# A nanobody on the loop and strands of a cupin domain

The surface covered by this nanobody lay on a cupin type-2 domain-containing protein from the Terrabacteria group. It comprised a loop rich in small residues, the nearby N-terminus, and strands bearing charged and aliphatic side chains. All structures and binding effects described here were computed, and only experiments could confirm them.

Target sequence: MHREELMSTPQSWAGIVRTPPGSASGWHHHGEYDSYIYGISGKTRLEFGPGGKESLEGEPGDVLYIPKGIVHRELALGSEEGAAFLVRVGKGEPVINVDGPDE

Starting nanobody: EVQLVESGGGLVQTGDSLRLSCAASGSLSKYPALAWFRQAPGKQRELVARVDRSGRADYADFAKVRFTISRDTAKQTVYLQMSSLRPEDTAVYYCAVTKDYDLYWGQGTQVTVSS

Here is the predicted structure of the unmutated complex.
Amino acid sequence: MHREELMSTPQSWAGIVRTPPGSASGWHHHGEYDSYIYGISGKTRLEFGPGGKESLEGEPGDVLYIPKGIVHRELALGSEEGAAFLVRVGKGEPVINVDGPDE
Amino acid sequence: EVQLVESGGGLVQTGDSLRLSCAASGSLSKYPALAWFRQAPGKQRELVARVDRSGRADYADFAKVRFTISRDTAKQTVYLQMSSLRPEDTAVYYCAVTKDYDLYWGQGTQVTVSS
Repeated sequence: MHREELMSTPQSWAGIVRTPPGSASGWHHHGEYDSYIYGISGKTRLEFGPGGKESLEGEPGDVLYIPKGIVHRELALGSEEGAAFLVRVGKGEPVINVDGPDE
Repeated sequence: EVQLVESGGGLVQTGDSLRLSCAASGSLSKYPALAWFRQAPGKQRELVARVDRSGRADYADFAKVRFTISRDTAKQTVYLQMSSLRPEDTAVYYCAVTKDYDLYWGQGTQVTVSS
């Protein structure tokens, strides 16, 4: 993953993220940050909820919202590099990895 | 850091089946997903299949019917079962692990499918 910062304040970060095709995150949450993700290219699947059984897919032009503290993971779908505009609002540690969702 | 070594490639005929194996030198448990990719001559490397720690798998459209990804946690091994092979499946096949949107590759194994 490549992150390009566009703007930063004491309470926010905004930038472009680019992800390799077929890559995935681990299970994590963003602590005290709310996150807003506008898809530029590629398709993403967000998995969450008990057992990781709930999901949403984002296409270019969609906005995904991830509230603070919500355990989730992201999967890059398709054969091309993904790109998105990401805004984080909050403070503290922005990525906290966990072993998995609640069962 | 885990090291990945692919095996099981070779020259086969159209319609044959082949099982690829990927041996890991360390624990796979810290990687949220394991995958197979392939790269045909003159093409970009593309996802074939991905499997997570719970055993859920995702497949590229071309692989959904003919290929199966699996893992053996006790052996630290990932498999790709390929059936009904076609000349278009000729490629170097790479095993990979993914963590934090990074991909870590093996050296690859050649699969060649003759008509």

Residues are numbered sequentially along each chain, not by an antibody scheme. Each trial was compared with the working design, the best one up to that point.

## CDR3 along the target's N-terminus and loop

The first trial, D102→K in CDR3, was computed to be unfavorable. The aspartate had only grazed the target's M1, and the lysine variant had no reliable binding pose. So light a contact explains little, although a positive charge may have been unwelcome near the target's N-terminus.

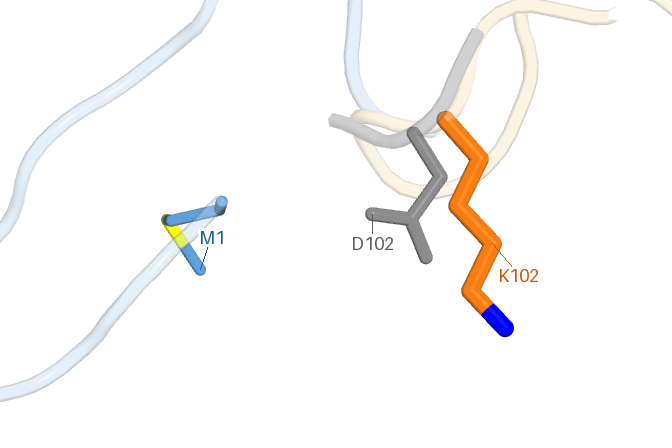
D102→K beside target M1, with the old side chain in gray, the new one in orange and target residues in blue. Dashes in these pictures mark polar contacts in a single prediction; the text follows the consensus of the predictions, so the two can differ.

Next door, L103→Y brought a predicted loss. The leucine had rested against target S23, whereas the tyrosine variant could not be placed with confidence. A larger, rigid ring may have fitted poorly against this turn of the loop.

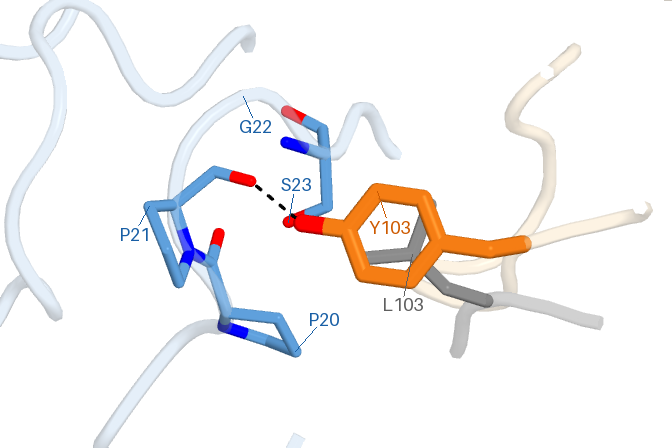
L103→Y with target P20, P21, G22 and S23.

T98→G was computed to be strongly unfavorable. The threonine had packed against target A24 and hydrogen-bonded to its backbone, and without it no dependable pose emerged. Glycine offers no side chain for packing and may also have loosened CDR3.

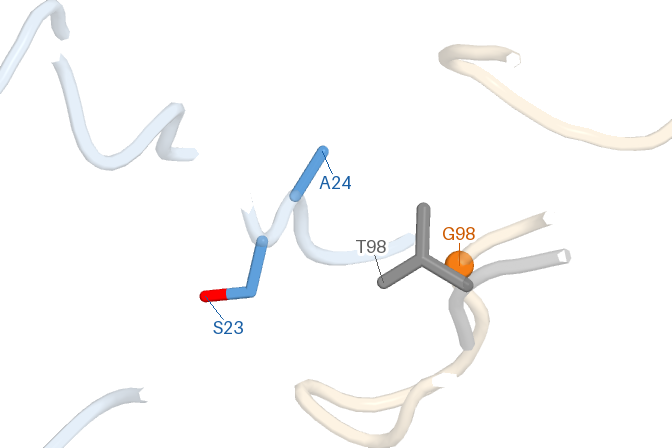
T98→G with target S23 and A24.

## CDR2 over the charged strands

The paired substitutions R53→Y and D58→T gave a predicted loss. The binder's R53 had just brushed target D99, while its D58 had formed a salt bridge with target R45. The variant's placement was uncertain. Losing that ion pair was a plausible cause, but the two substitutions were not tried separately.

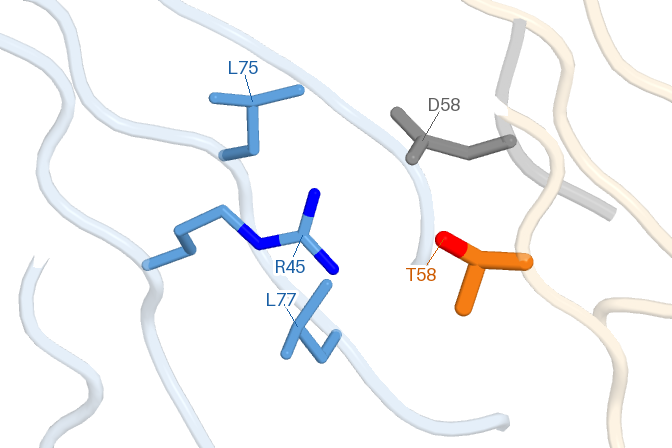
D58→T with target R45, L75 and L77.

A large predicted loss followed D52→R. The aspartate had packed against target R73 and formed a salt bridge with it, despite lying near the like charge of target E47. Arginine yielded no trustworthy complex, probably because it set a bulky positive group against R73, outweighing any attraction to E47.

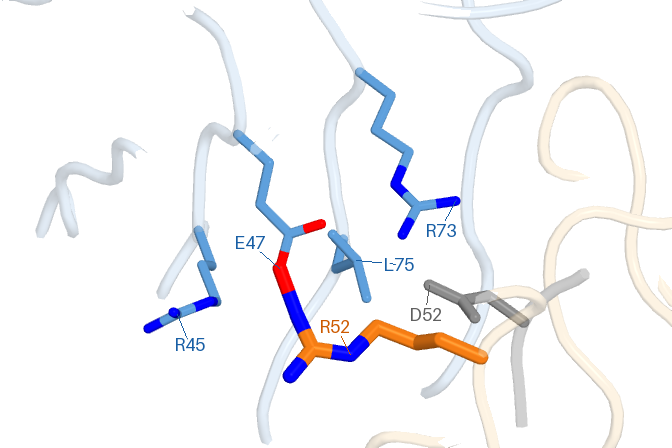
D52→R with target R45, E47, R73 and L75.

R56→T was computed to be about neutral. The arginine had hydrogen-bonded to the backbone of target G52 but sat close to the positive R73, whereas threonine merely skimmed target R45. The lost bond and the relieved repulsion may have offset each other. The working design kept its arginine.

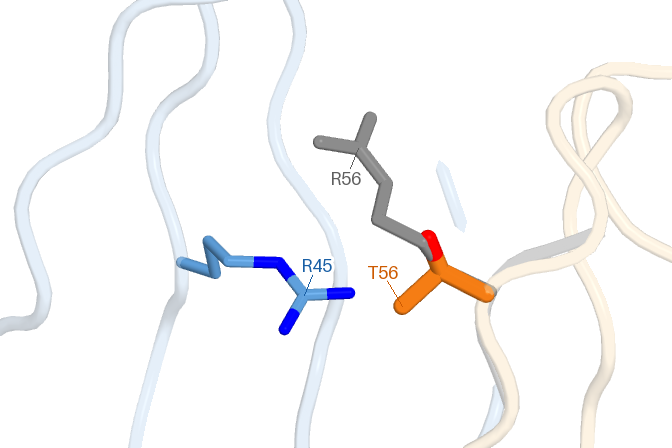
R56→T with target R45, the old binder laid onto the new pose.

## CDR3 and CDR1 around target A24 to G26

Y101→V in CDR3 came out as a predicted loss. The tyrosine residue had made backbone-to-backbone hydrogen bonds with target M1 and A24, packed against M1, T19, S23, A24, S25 and E74, and hydrogen-bonded to E74. Valine left the pose unresolved. Short and branched close to the backbone, it probably could not reach across this patch.

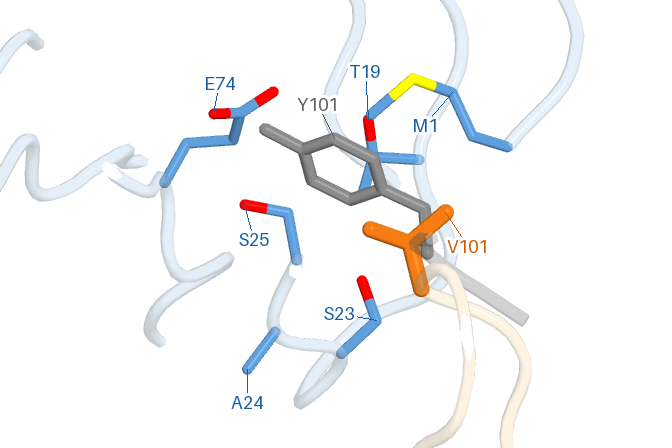
Y101→V with target M1, T19, S23, A24, S25 and E74.

In CDR1, P32→D produced a large predicted gain. Proline had packed only on target G26, while aspartate lay against both S25 and G26 and hydrogen-bonded to the G26 backbone. Glycine leaves its main chain accessible, which likely suited a small polar partner. This variant became the working design.

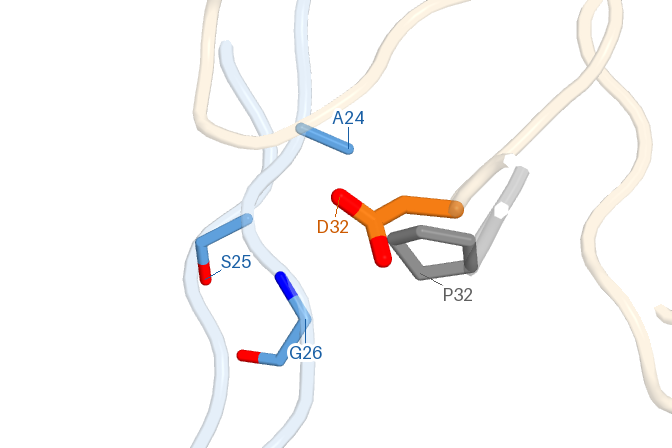
P32→D with target A24, S25 and G26.

On that background, T98→D was computed to be strongly unfavorable. The threonine had been packing on target S23 and A24 and bonding to the A24 backbone, and the aspartate variant found no convincing pose. The contacts did not reveal why, since aspartate is similar in size and can also accept hydrogen bonds.

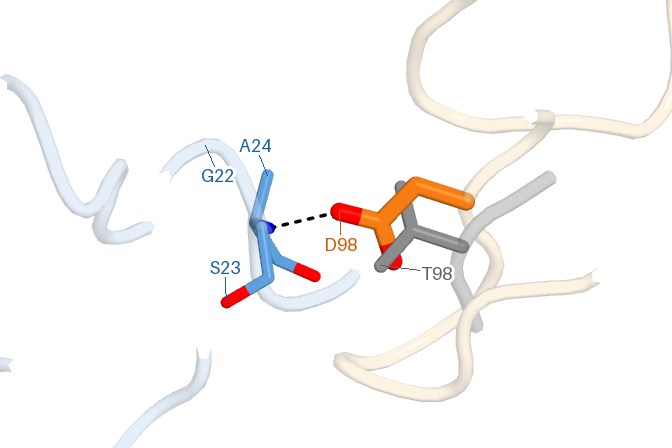
T98→D with target G22, S23 and A24.

Together, D32→S and A33→P led to a large predicted loss. The binder's D32 had held target S25 and G26, its A33 had made no consistent contact, and the variant could not be positioned reliably. Serine may have failed to preserve the bond to G26, or proline may have distorted the neighboring backbone.

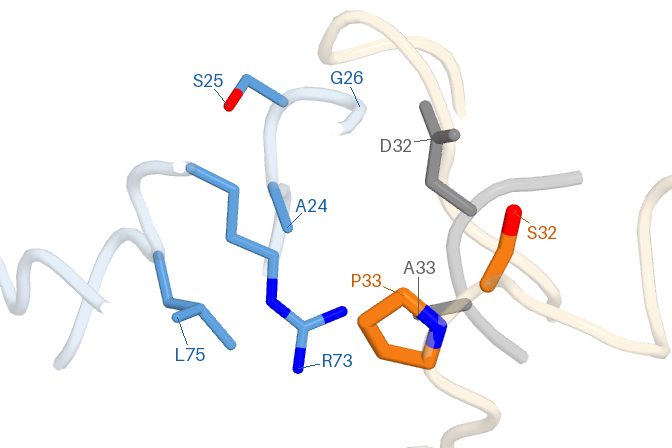
D32→S and A33→P with target A24, S25, G26, R73 and L75.

The combination of T98→L and K99→V was computed to be highly unfavorable. The threonine had bonded to the backbone of target A24, which the binder's K99 touched only lightly. No credible pose remained. Leucine's side chain cannot hydrogen-bond, a possible explanation, though the valine may have contributed too.

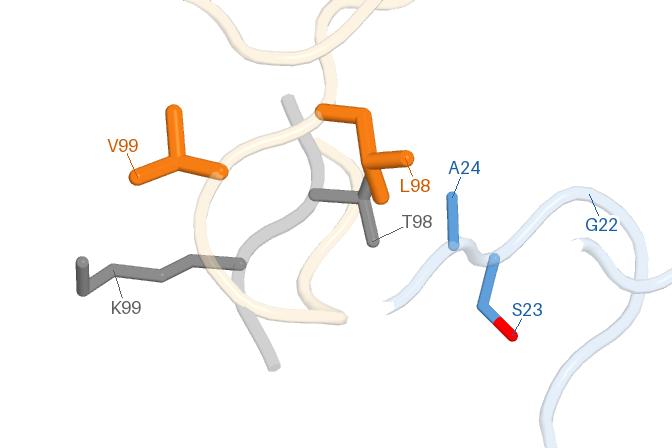
T98→L and K99→V with target G22, S23 and A24.

A33→F with Y101→L gave a predicted gain. Where alanine had lacked a steady partner, phenylalanine packed on target A24, R73 and L75. Leucine gave up the tyrosine's contacts with target E74 but kept the backbone bond to A24, added one to M1, and packed on M1, T19, S23, A24 and S25.

Elsewhere, the binder's L103 gained contact with target P20 and its F37 lost contact with P21, while its D52 no longer packed on R73 or lay close to E47. The added nonpolar packing probably helped, but neither substitution could be credited alone. Both entered the working design.

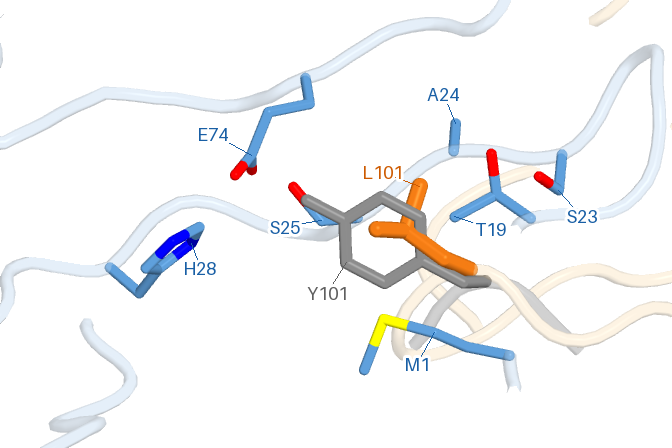
Y101→L with target M1, T19, S23, A24, S25, H28 and E74.

## Contacts across the loop, strands and N-terminus

D102→P incurred a large predicted loss. In the working design, the aspartate now hydrogen-bonded to the backbone of target M1, and the proline variant had no well-defined pose. Proline lacks both the carboxylate and a backbone NH, and it may have bent CDR3 away from the target.

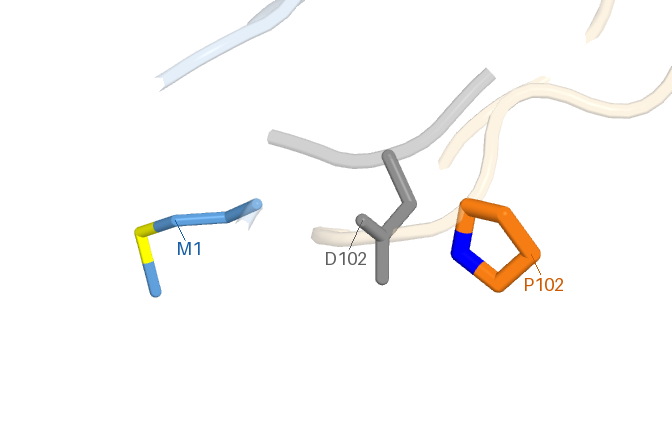
D102→P with target M1, the variant laid onto the earlier design's pose.

F33→L was computed to be unfavorable. Leucine still packed on target A24 but lost the phenylalanine's contacts with R73 and L75. This single substitution suggested that the ring mattered for spanning the gap from loop to strand, where a flat aromatic face can lie against both arginine and leucine.

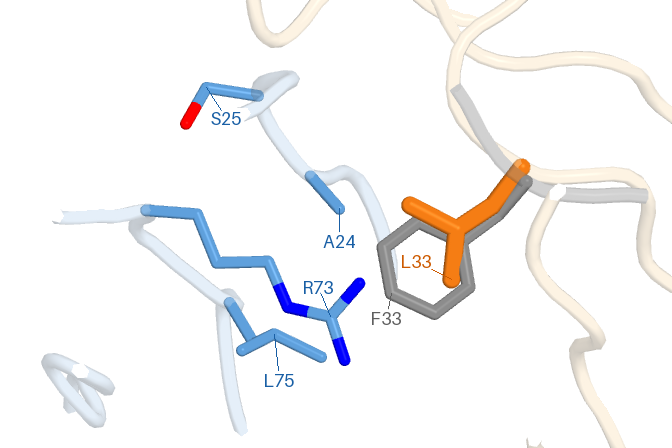
F33→L with target A24, S25, R73 and L75.

For D58→L with D102→E, the result was a large predicted loss. The two aspartates had supplied the salt bridge to target R45 and the bond to the M1 backbone, and the variant's binding mode was unclear. Leucine cannot form an ion pair, and glutamate may have been too long, but their effects could not be separated.

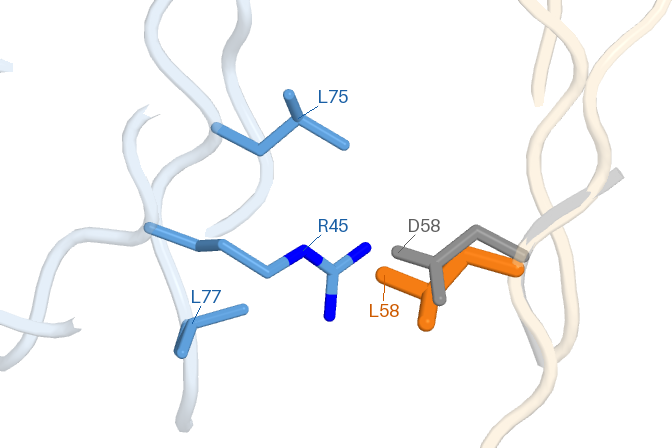
D58→L with target R45, L75 and L77, the variant laid onto the earlier design's pose.

T98→D, tried again with F33 and L101 present, was computed to be favorable. Aspartate retained the threonine's packing and backbone hydrogen bond at target A24 and also packed on S23, while the binder's L103 lost contact with P20. These small shifts did not explain the reversal from the earlier trial, although the changed neighbors may have allowed aspartate to settle against the loop. The substitution was kept.

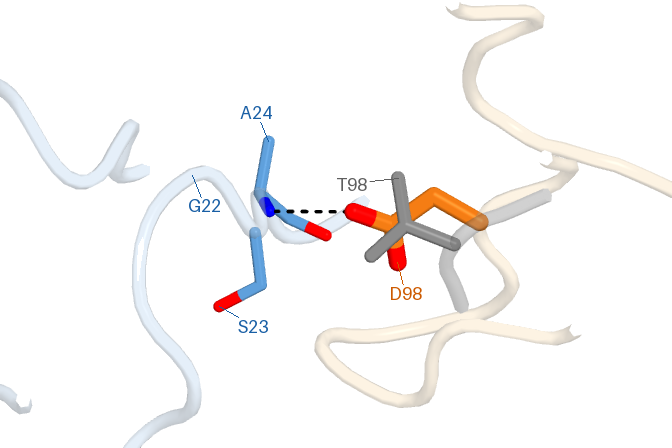
T98→D with target G22, S23 and A24.

## The interface as a whole

The best design carried P32→D, A33→F, T98→D and Y101→L. It showed a large predicted gain over the starting nanobody, and its interface was modelled with confidence.

Final nanobody: EVQLVESGGGLVQTGDSLRLSCAASGSLSKYDFLAWFRQAPGKQRELVARVDRSGRADYADFAKVRFTISRDTAKQTVYLQMSSLRPEDTAVYYCAVDKDLDLYWGQGTQVTVSS

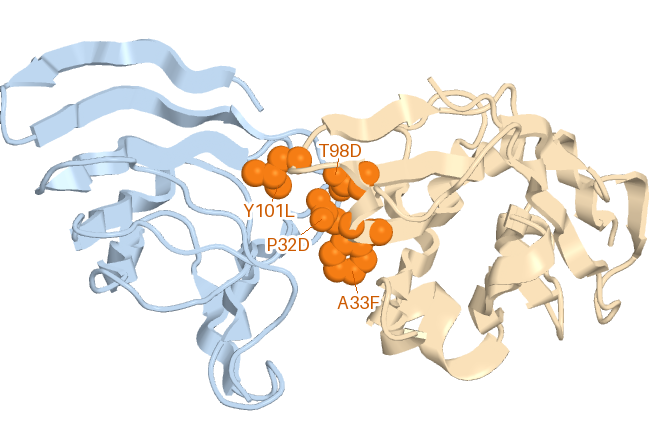
The final complex, with the target in pale blue, the binder in pale orange and side chains that differ from the start as orange spheres.

The predictions favored a binder that met the target's exposed backbone with short polar side chains: D32 at target G26, D102 at M1 and D98 at A24. The last of these was preferred to threonine only once F33 and L101 were present. Nonpolar packing came from an aromatic ring at binder position 33, bridging target A24, R73 and L75, and from leucines at 101 and 103 along the loop.

On the strands, the predictions favored acidic residues at binder positions 52 and 58, facing target R73 and R45, while position 56 tolerated threonine. The binder's R50, bonded to the backbones of target G22, S23 and A76, and its framework F37 and L47, packed on G22, completed the interface but were never varied.

The computed losses argued against positive charge at binder positions 52 and 102, glycine at 98, valine at 101, proline at 102, tyrosine at 103, and trading the ring at 33 for leucine.